The target is a DUF2158 domain-containing protein from Snodgrassella.

Target sequence: MNYPNGDEIRAGDILGLEGGMTGLVLCSFDSKDYLPEFDYEFWIDTCKTGIMVDTDVAGLIHYSEPNSNFKLLKRKSKNSLNTSVF

Starting binder sequence: QPSSSYRVKFSIFLKNKKGELFSIEIFEDEETGEVKPILRDENGNEIPPEKPGDTDPEIPLAEIVKVFSGKSMSEIIEIIAKLLQ

Modelled complex:
């Protein structure tokens, strides 16, 4: 599943969605790319393809098709640099 | 399931008051743009709109179907977002 510009959607991406809604990509079923806390084995038989998104206001949404409103707001870095700059 | 002219666009996963998972599958007619919601229980079985006792009693299933019929995908998401607030 890709953004409108052709870039691949990855687990950990923060999406911009319709109406100013945002969401965290938990899983891309198409690429078997998911966050460690995501229960892939539970969801794969139901969802099969697409992405699973944990949205800020609409709960858990499974998108089975690309959406022209998908926008990458932030690609979450696994490198949590809690560097205190004093 | 809808005819071959309908495609699943997205599904919203919710929990009823008993904590049981259910989903609202949103189908769109590719020719007309008409939107048709289908409710499913945690086993994937379609829930008829006239059996409200098996889902969230705050919103009857028949009202969910009526509220979402003829809406755009953006409008459906906005309605769901307001209901969860």
């Amino acid at each position: 599943m890709n953004y409108p510009n052709g870039d691949e959607i990855r687990a950990g991406d923060i999406l911009g969605l319709e109406g100013g809604m945002t969401g965290l990509v938990l899983c891309s079923f198409d690429s078997k790319d998911y966050l460690p806390e995501f229960d892939y084995e539970f969801w794969i038989d139901t969802c099969k393809t697409g992405i699973m998104v944990d949205t800020d206001v609409a709960g858990l949404i499974h998108y089975s098709e690309p959406n022209s409103n998908f926008k990458l707001l932030k690609r979450k870095s696994k490198n949590s640099l809690n560097t205190s700059v004093f | 399931q809808p005819s071959s002219s309908y495609r699943v666009k997205f599904s919203i996963f919710l929990k009823n008051k008993k904590g049981e998972l259910f989903s609202i599958e949103i189908f769109e007619d590719e020719e007309t743009g008409e939107v048709k919601p289908i409710l499913r229980d945690e086993n994937g079985n379609e829930i008829p709109p006239e059996k409200p006792g098996d889902t969230d009693p705050e919103i009857p299933l028949a009202e969910i179907v009526k509220v979402f019929s003829g809406k755009s995908m953006s409008e459906i998401i906005e309605i769901i977002a307001k209901l969860l607030q």

All structures and outcomes here are computed, with each effect drawn from a comparison of predicted interfaces rather than from measurement.

The first candidate puts leucine in place of Val8, a residue in the binder's first strand that makes a backbone hydrogen bond to the target's Ser64. Predicted binding is stronger, and the candidate becomes the current lead. Leu8 keeps the same bond and adds no contact, so the interface offers no clear explanation for the gain.

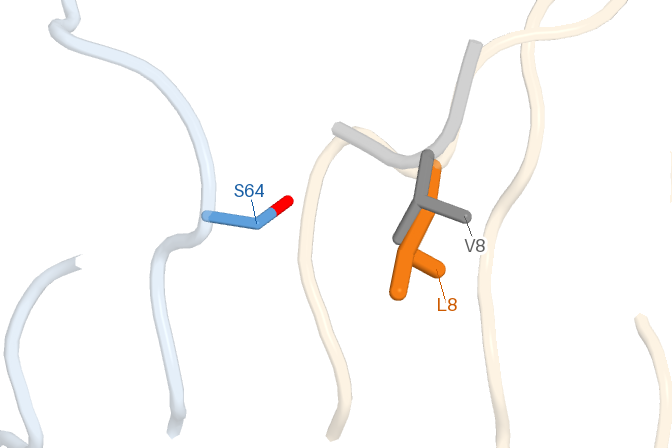
Leucine in place of Val8 near the target's Ser64, with the old side chain gray, the new one orange and target residues blue. These views use one predicted model apiece and draw its polar contacts as dashes; the text follows the consensus of the predictions, so the two can differ.

The second candidate has alanine in place of Ile12, proline in place of Phe13, methionine in place of Leu21 and leucine in place of Ala81. Ile12 rests on the target's Ile61, Leu21 on its Phe42 and Trp43, and Ala81 on its Val57. Phe13 lies against the target's Trp43, Thr46, Cys47, Met52, Leu60 and His62, and pairs its backbone with Leu60. The candidate ranks far lower, has no reliable binding pose and is dropped. Proline is a plausible culprit, lacking both the aromatic ring and the amide hydrogen used in strand pairing, though the other mutations may contribute.

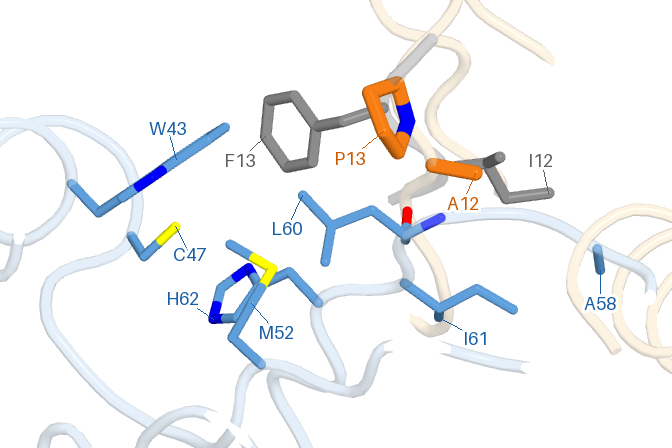
Proline in place of Phe13 and alanine in place of Ile12, overlaid on the earlier pose beside the target's Trp43, Met52, Leu60 and Ile61.

Next come phenylalanine in place of Leu8 and glutamate in place of Lys9. Both original residues hydrogen-bond to the target's Ser64 through the backbone, and Lys9 forms a salt bridge with its Glu65. The pair is predicted to be strongly deleterious, and the lead stays. The complex is too uncertain to yield contacts. Glutamate would set like charges together near Glu65, but its effect cannot be separated from that of the bulky ring.

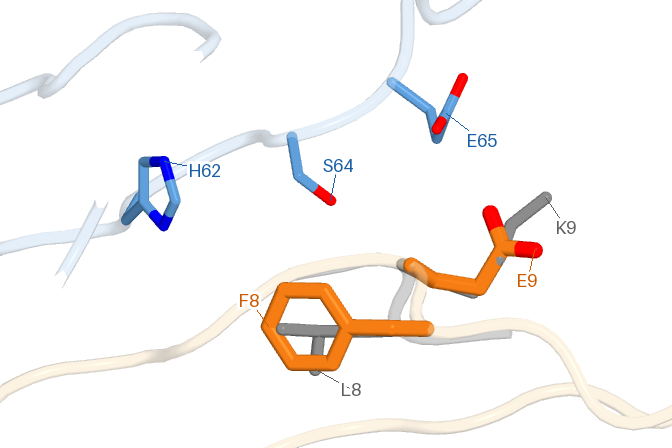
Glutamate in place of Lys9 and phenylalanine in place of Leu8, with the target's His62, Ser64 and Glu65.

The fourth candidate combines threonine in place of Ser11, tryptophan in place of Phe13, valine in place of Ile26 and lysine in place of Ala81. Ser11 pairs its backbone with the target's His62, Phe13 occupies the patch around Trp43, Ile26 has no lasting contact, and Ala81, in the second helix, touches Val57. This combination outperforms the current lead in silico and replaces it. Thr11 and Trp13 preserve the backbone pairing, although Trp13 packs only against Trp43, Thr46 and Leu60. Lys81 retains Val57 and reaches the backbone of the target's Gly19 with a hydrogen bond. That bond and threonine's preference for strands may help, but neither is tested alone.

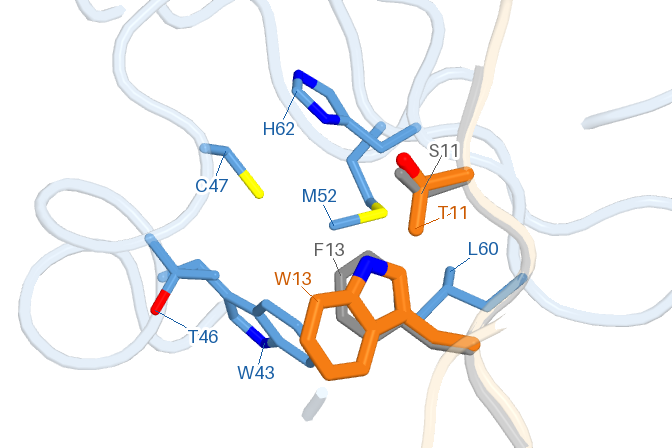
Tryptophan in place of Phe13 and threonine in place of Ser11, near the target's Trp43, Thr46, Leu60 and His62.

The fifth candidate introduces leucine in place of Arg7, alanine in place of Leu8 and leucine in place of Ile77. Arg7 packs and forms a salt bridge with the target's Glu65, Leu8 now only grazes Ser64 and Glu65, and Ile77 sits on the target's Met21. Predicted binding is much weaker, so none is kept. Leu7 scarcely reaches Glu65, while Ala8 makes a backbone hydrogen bond to Ser64. Leu77 keeps Met21 and, like the binder's Met73, gains the target's Glu18. These additions may fail to offset the lost charge pair and the shortened side chain at position 8.

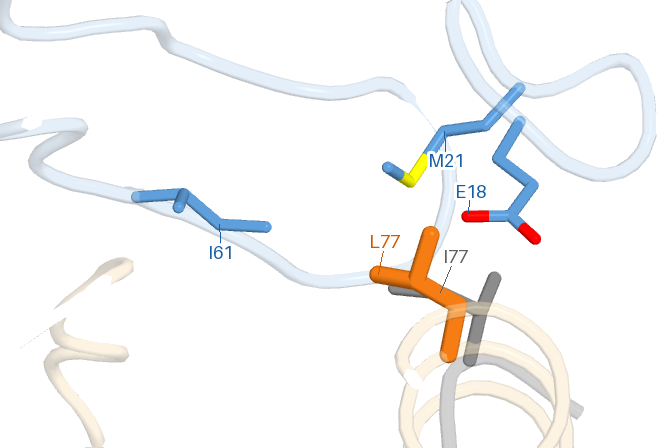
Leucine in place of Ile77, with the target's Glu18, Met21 and Ile61.

The sixth candidate has phenylalanine in place of Trp13, which contacts the target's Trp43, Thr46 and Leu60, and valine in place of Ile76, which has no steady partner. It ranks higher and becomes the current lead. The restored Phe13 keeps Trp43, Thr46 and the backbone pairing with Leu60, and regains Cys47, Met52 and His62. In the binder's helix, Ile77 gains the target's Glu18, and Lys81 shifts from Val57 to Gly19 and Met21. The smaller ring seems to fit better, suggesting that tryptophan was a passenger in the earlier gain, although Val76 may share the credit.

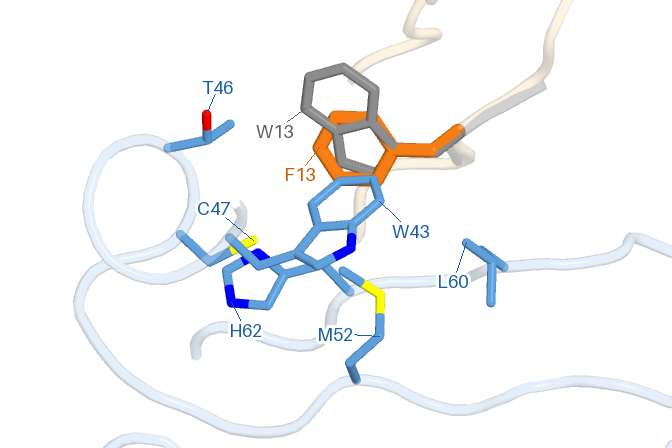
Phenylalanine in place of Trp13, among the target's Trp43, Thr46, Cys47, Met52 and His62.

The seventh candidate carries isoleucine in place of Leu8, serine in place of Phe10 and tyrosine in place of Leu84. Leu8 brushes the target's Ser64 and Glu65, Phe10 covers its Ile61 and Tyr63, and Leu84 meets its Ala58. The candidate underperforms by a wide margin in silico and is set aside. Ile8 and Lys9 make backbone hydrogen bonds to Ser64, but Ser10 loses Ile61 and Tyr84 gives up Ala58 for a glancing contact with Val57. The binder's Leu21 and Lys81 also lose packing. Reduced nonpolar burial probably outweighs the added bonds.

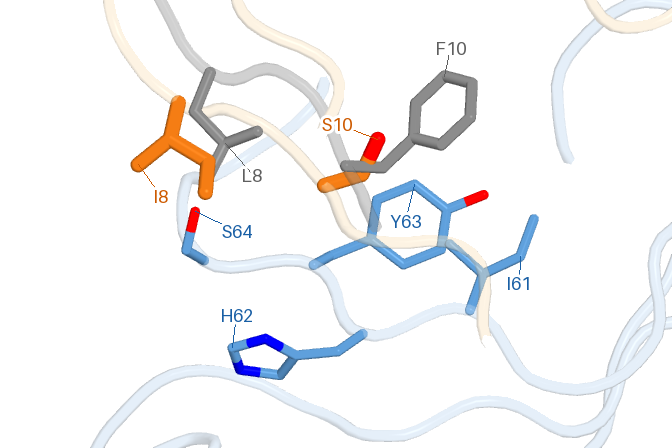
Serine in place of Phe10 and isoleucine in place of Leu8, along the target's Ile61, His62, Tyr63 and Ser64.

At the binder's C-terminal end, the eighth candidate places asparagine in place of Glu78, phenylalanine in place of Ile80 and valine in place of Gln85. Glu78 skims the target's Gly19, Ile80 packs against Ala58, and Gln85 shares a backbone hydrogen bond with Val57. The set ranks much lower and is discarded. Phe80 still reaches only Ala58, Asn78 and Val85 hold no steady contact, and Lys81 loses the target's Met21. The end of the helix may be less well seated.

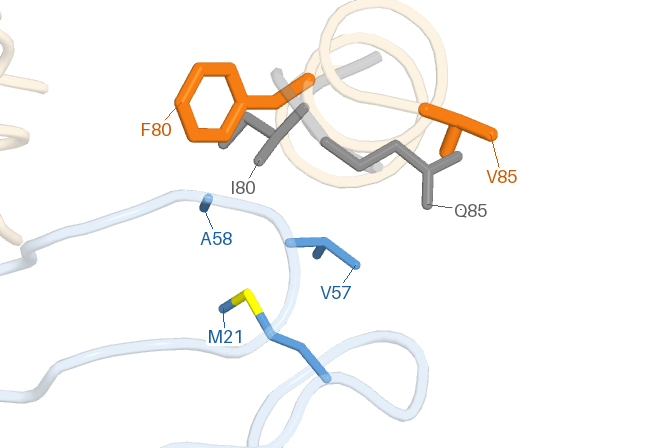
Phenylalanine in place of Ile80 and valine in place of Gln85, near the target's Met21, Val57 and Ala58.

The ninth candidate pairs glutamine in place of Arg7, the partner of the target's Glu65, with leucine in place of Ile77, which touches the target's Glu18 and Met21. Predicted binding is weaker, leaving the lead unchanged. Gln7 has no stable contact, and both Leu77 and Lys81 lose Met21. Either loss could matter. Since the fifth candidate also removes Arg7 and introduces Leu77, the two effects remain entangled.

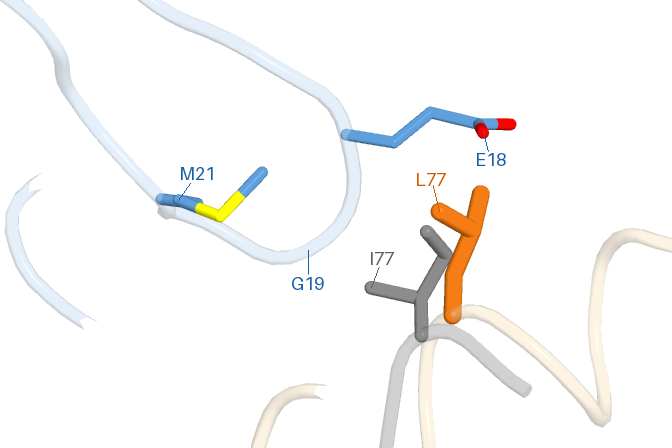
Leucine in place of Ile77, beside the target's Glu18, Gly19 and Met21.

The tenth candidate has tryptophan in place of Arg7, threonine in place of Leu8, tyrosine in place of Thr11 and tyrosine in place of Glu78. Arg7 bridges to the target's Glu65 and Thr11 pairs with His62, while Leu8 lightly touches Ser64 and Glu65, and Glu78 grazes Gly19. Together these are predicted to be highly deleterious and are not retained. No dependable pose emerges. Large rings might crowd the paired strand, but there are no contacts to confirm this.

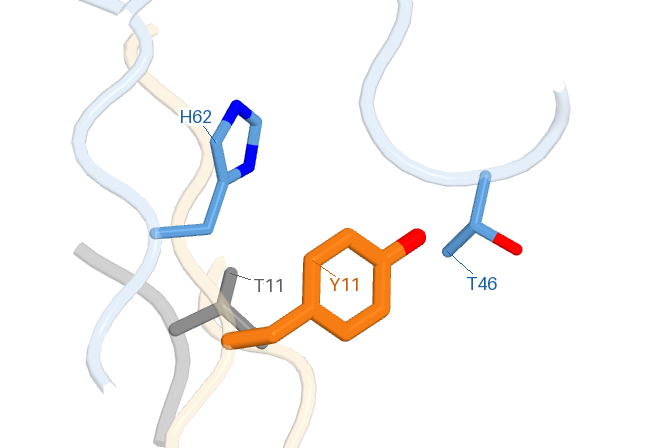
Tyrosine in place of Thr11, with the target's Thr46 and His62.

The eleventh candidate brings methionine in place of Gln1, tyrosine in place of Phe13 and alanine in place of the binder's Val65. Only Phe13 engages the target, at Trp43, Thr46, Cys47, Met52, His62 and the Leu60 backbone. The candidate underperforms in silico, and the lead holds. Tyr13 keeps the backbone bond but loses Thr46 and Cys47. Its hydroxyl may suit the patch less well, though the mutations outside the interface could also be responsible.

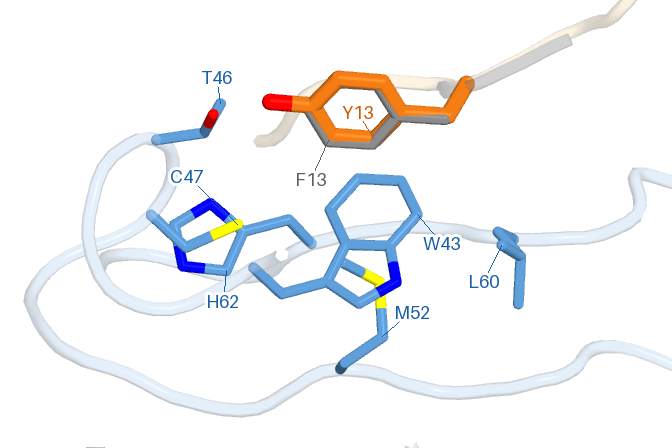
Tyrosine in place of Phe13, near the target's Trp43, Thr46, Cys47, Met52 and His62.

The twelfth candidate has a single mutation, phenylalanine in place of Gln85, whose backbone bonds to that of the target's Val57. It ranks lower and is not adopted. Phe85 packs against Val57 and Ala58, but the hydrogen bond disappears. Nonpolar contact at the chain's end appears to be a poor exchange for that bond.

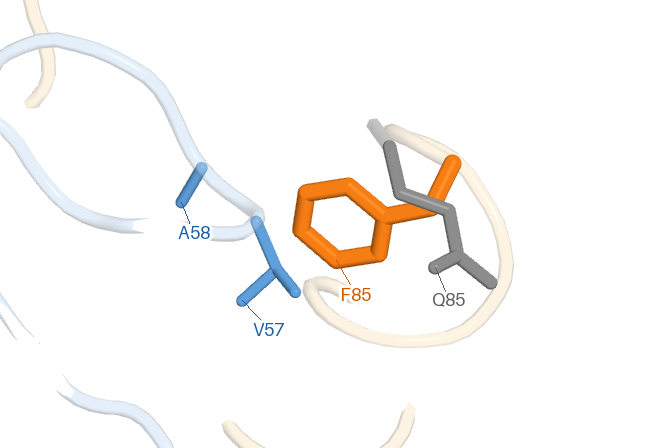
Phenylalanine in place of Gln85, with the target's Val57 and Ala58.

The thirteenth candidate combines glutamine in place of Leu14, alanine in place of Pro37 and methionine in place of Phe68. Leu14 just reaches the target's Ala58, and the others have no steady contact. The combination is predicted to be beneficial and becomes the current lead. Gln14 hydrogen-bonds to the backbone of Ala58, while Ala37 and Met68 stay out of the interface. Giving this target loop a polar partner is a plausible source of the gain, although effects within the binder cannot be excluded.

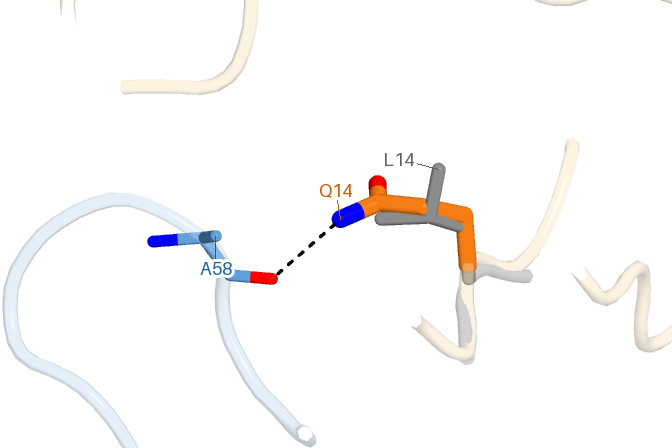
Glutamine in place of Leu14, beside the target's Ala58.

The fourteenth candidate has lysine in place of Arg7, tyrosine in place of Phe13, isoleucine in place of Pro49 and aspartate in place of Thr55. Arg7 bridges to the target's Glu65, Phe13 packs against Trp43, Thr46, Cys47 and Met52, and the two loop residues lack steady contacts. The result is predicted to be about neutral, so the lead is retained. Lys7 forms no lasting salt bridge, and Tyr13 again loses Thr46 and Cys47. Either these contacts are dispensable here, perhaps because lysine preserves the positive charge, or the loop mutations compensate.

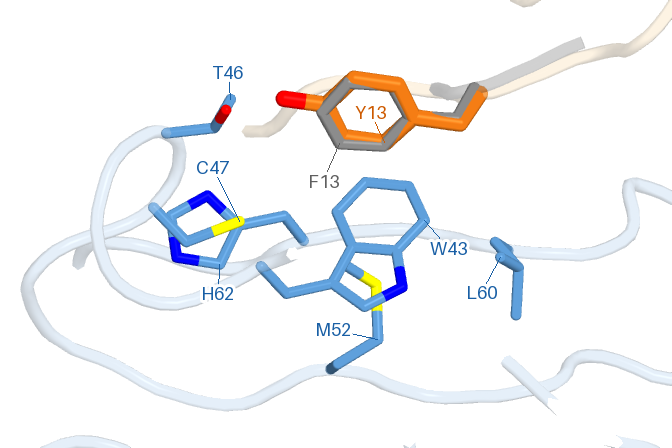
Tyrosine in place of Phe13, with the target's Trp43, Thr46, Cys47 and Met52.

The fifteenth candidate introduces arginine in place of Glu28 in the binder's second strand, with leucine in place of Pro57 and lysine in place of Pro60 in its first helix. None of these residues holds a contact with the target. Predicted binding is stronger, and all three mutations are carried forward. The new residues make no steady contact either, so the interface does not explain the result. A steadier helix or a more positive overall charge might contribute.

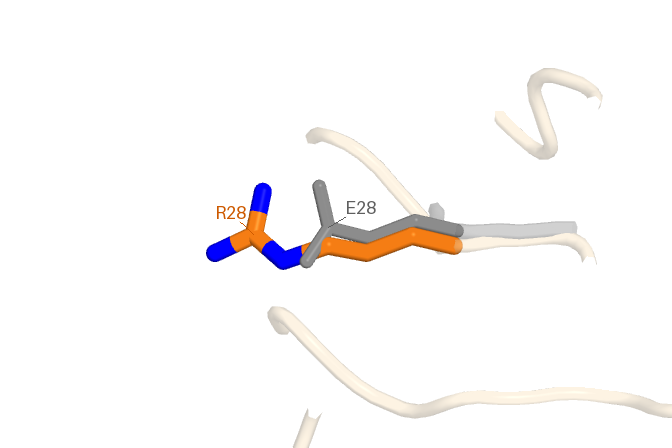
Arginine in place of Glu28, with no target residue close enough to be drawn.

The sixteenth candidate has asparagine in place of Lys9, valine in place of Phe10 and valine in place of Ile80. Lys9 forms a salt bridge with the target's Glu65, Phe10 covers Ile61 and Tyr63, and Ile80 lightly touches Met21, Val57 and Ala58. It ranks lower and is dropped. Asn9 trades the salt bridge for backbone pairing with Ser64, Val10 keeps both partners, and Val80 packs against Ala58. Elsewhere, Phe13 loses the target's Thr46 and Leu21 its Phe42. The missing charge and smaller side chains may together loosen the fit.

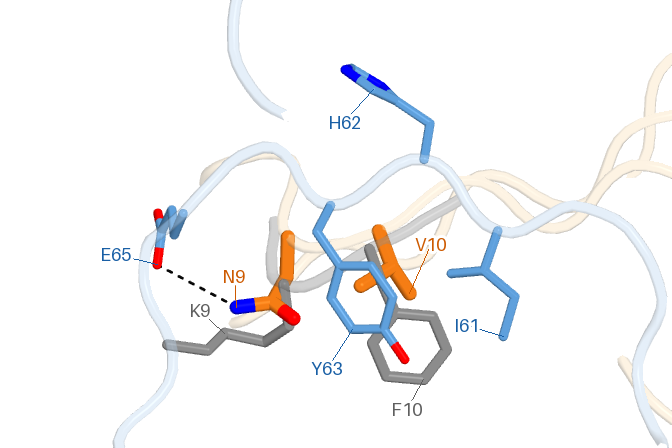
Valine in place of Phe10 and asparagine in place of Lys9, near the target's Ile61, Tyr63 and Glu65.

The best design overall is the fifteenth candidate, which ranks far higher than the start and has a confidently predicted interface. It carries Leu8, Thr11, Gln14, Val26, Arg28, Ala37, Leu57, Lys60, Met68, Val76 and Lys81, with the original Phe13 restored.

Final binder sequence: QPSSSYRLKFTIFQKNKKGELFSIEVFRDEETGEVKAILRDENGNEIPPEKPGDTDLEIKLAEIVKVMSGKSMSEVIEIIKKLLQ

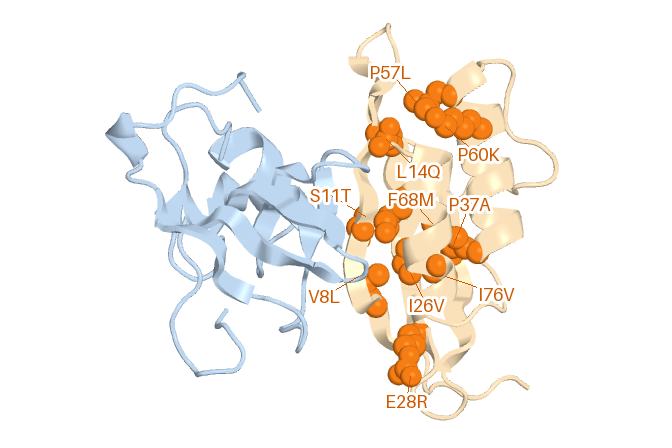
The final complex, with the target pale blue, the binder pale orange and the side chains that differ from the start as orange spheres.

The predictions favor a binder strand that pairs with the target's Leu60 and His62 through positions 13 and 11, with a compact side chain such as threonine at 11. Phenylalanine is the best-supported choice at 13, against the target's Trp43, Thr46 and Met52, although tryptophan and tyrosine can be accommodated. The binder's Phe10 and Ile12 cover the target's Ile61, with Phe10 also on Tyr63, and its Leu21 meets Phe42 and Trp43. Leucine is preferred at 8, and positive residues at 7 and 9 suit the target's Glu65.

Along the binder's second helix, the predictions favor aliphatic side chains at 77, 80 and 84, facing the target's Met21 and Ala58. The target's loops offer backbone hydrogen bonds, from Gly19 to the binder's Lys81, from Ala58 to its Gln14, and from Val57 to the backbone of its Gln85. Best avoided are proline in the paired strand, negative charge near Glu65, smaller residues at 10 and 12, and aromatic rings at 80, 84 or 85. Most of these preferences rest on mutations made in groups, and only those for leucine over valine at 8 and glutamine over phenylalanine at 85 come from single changes.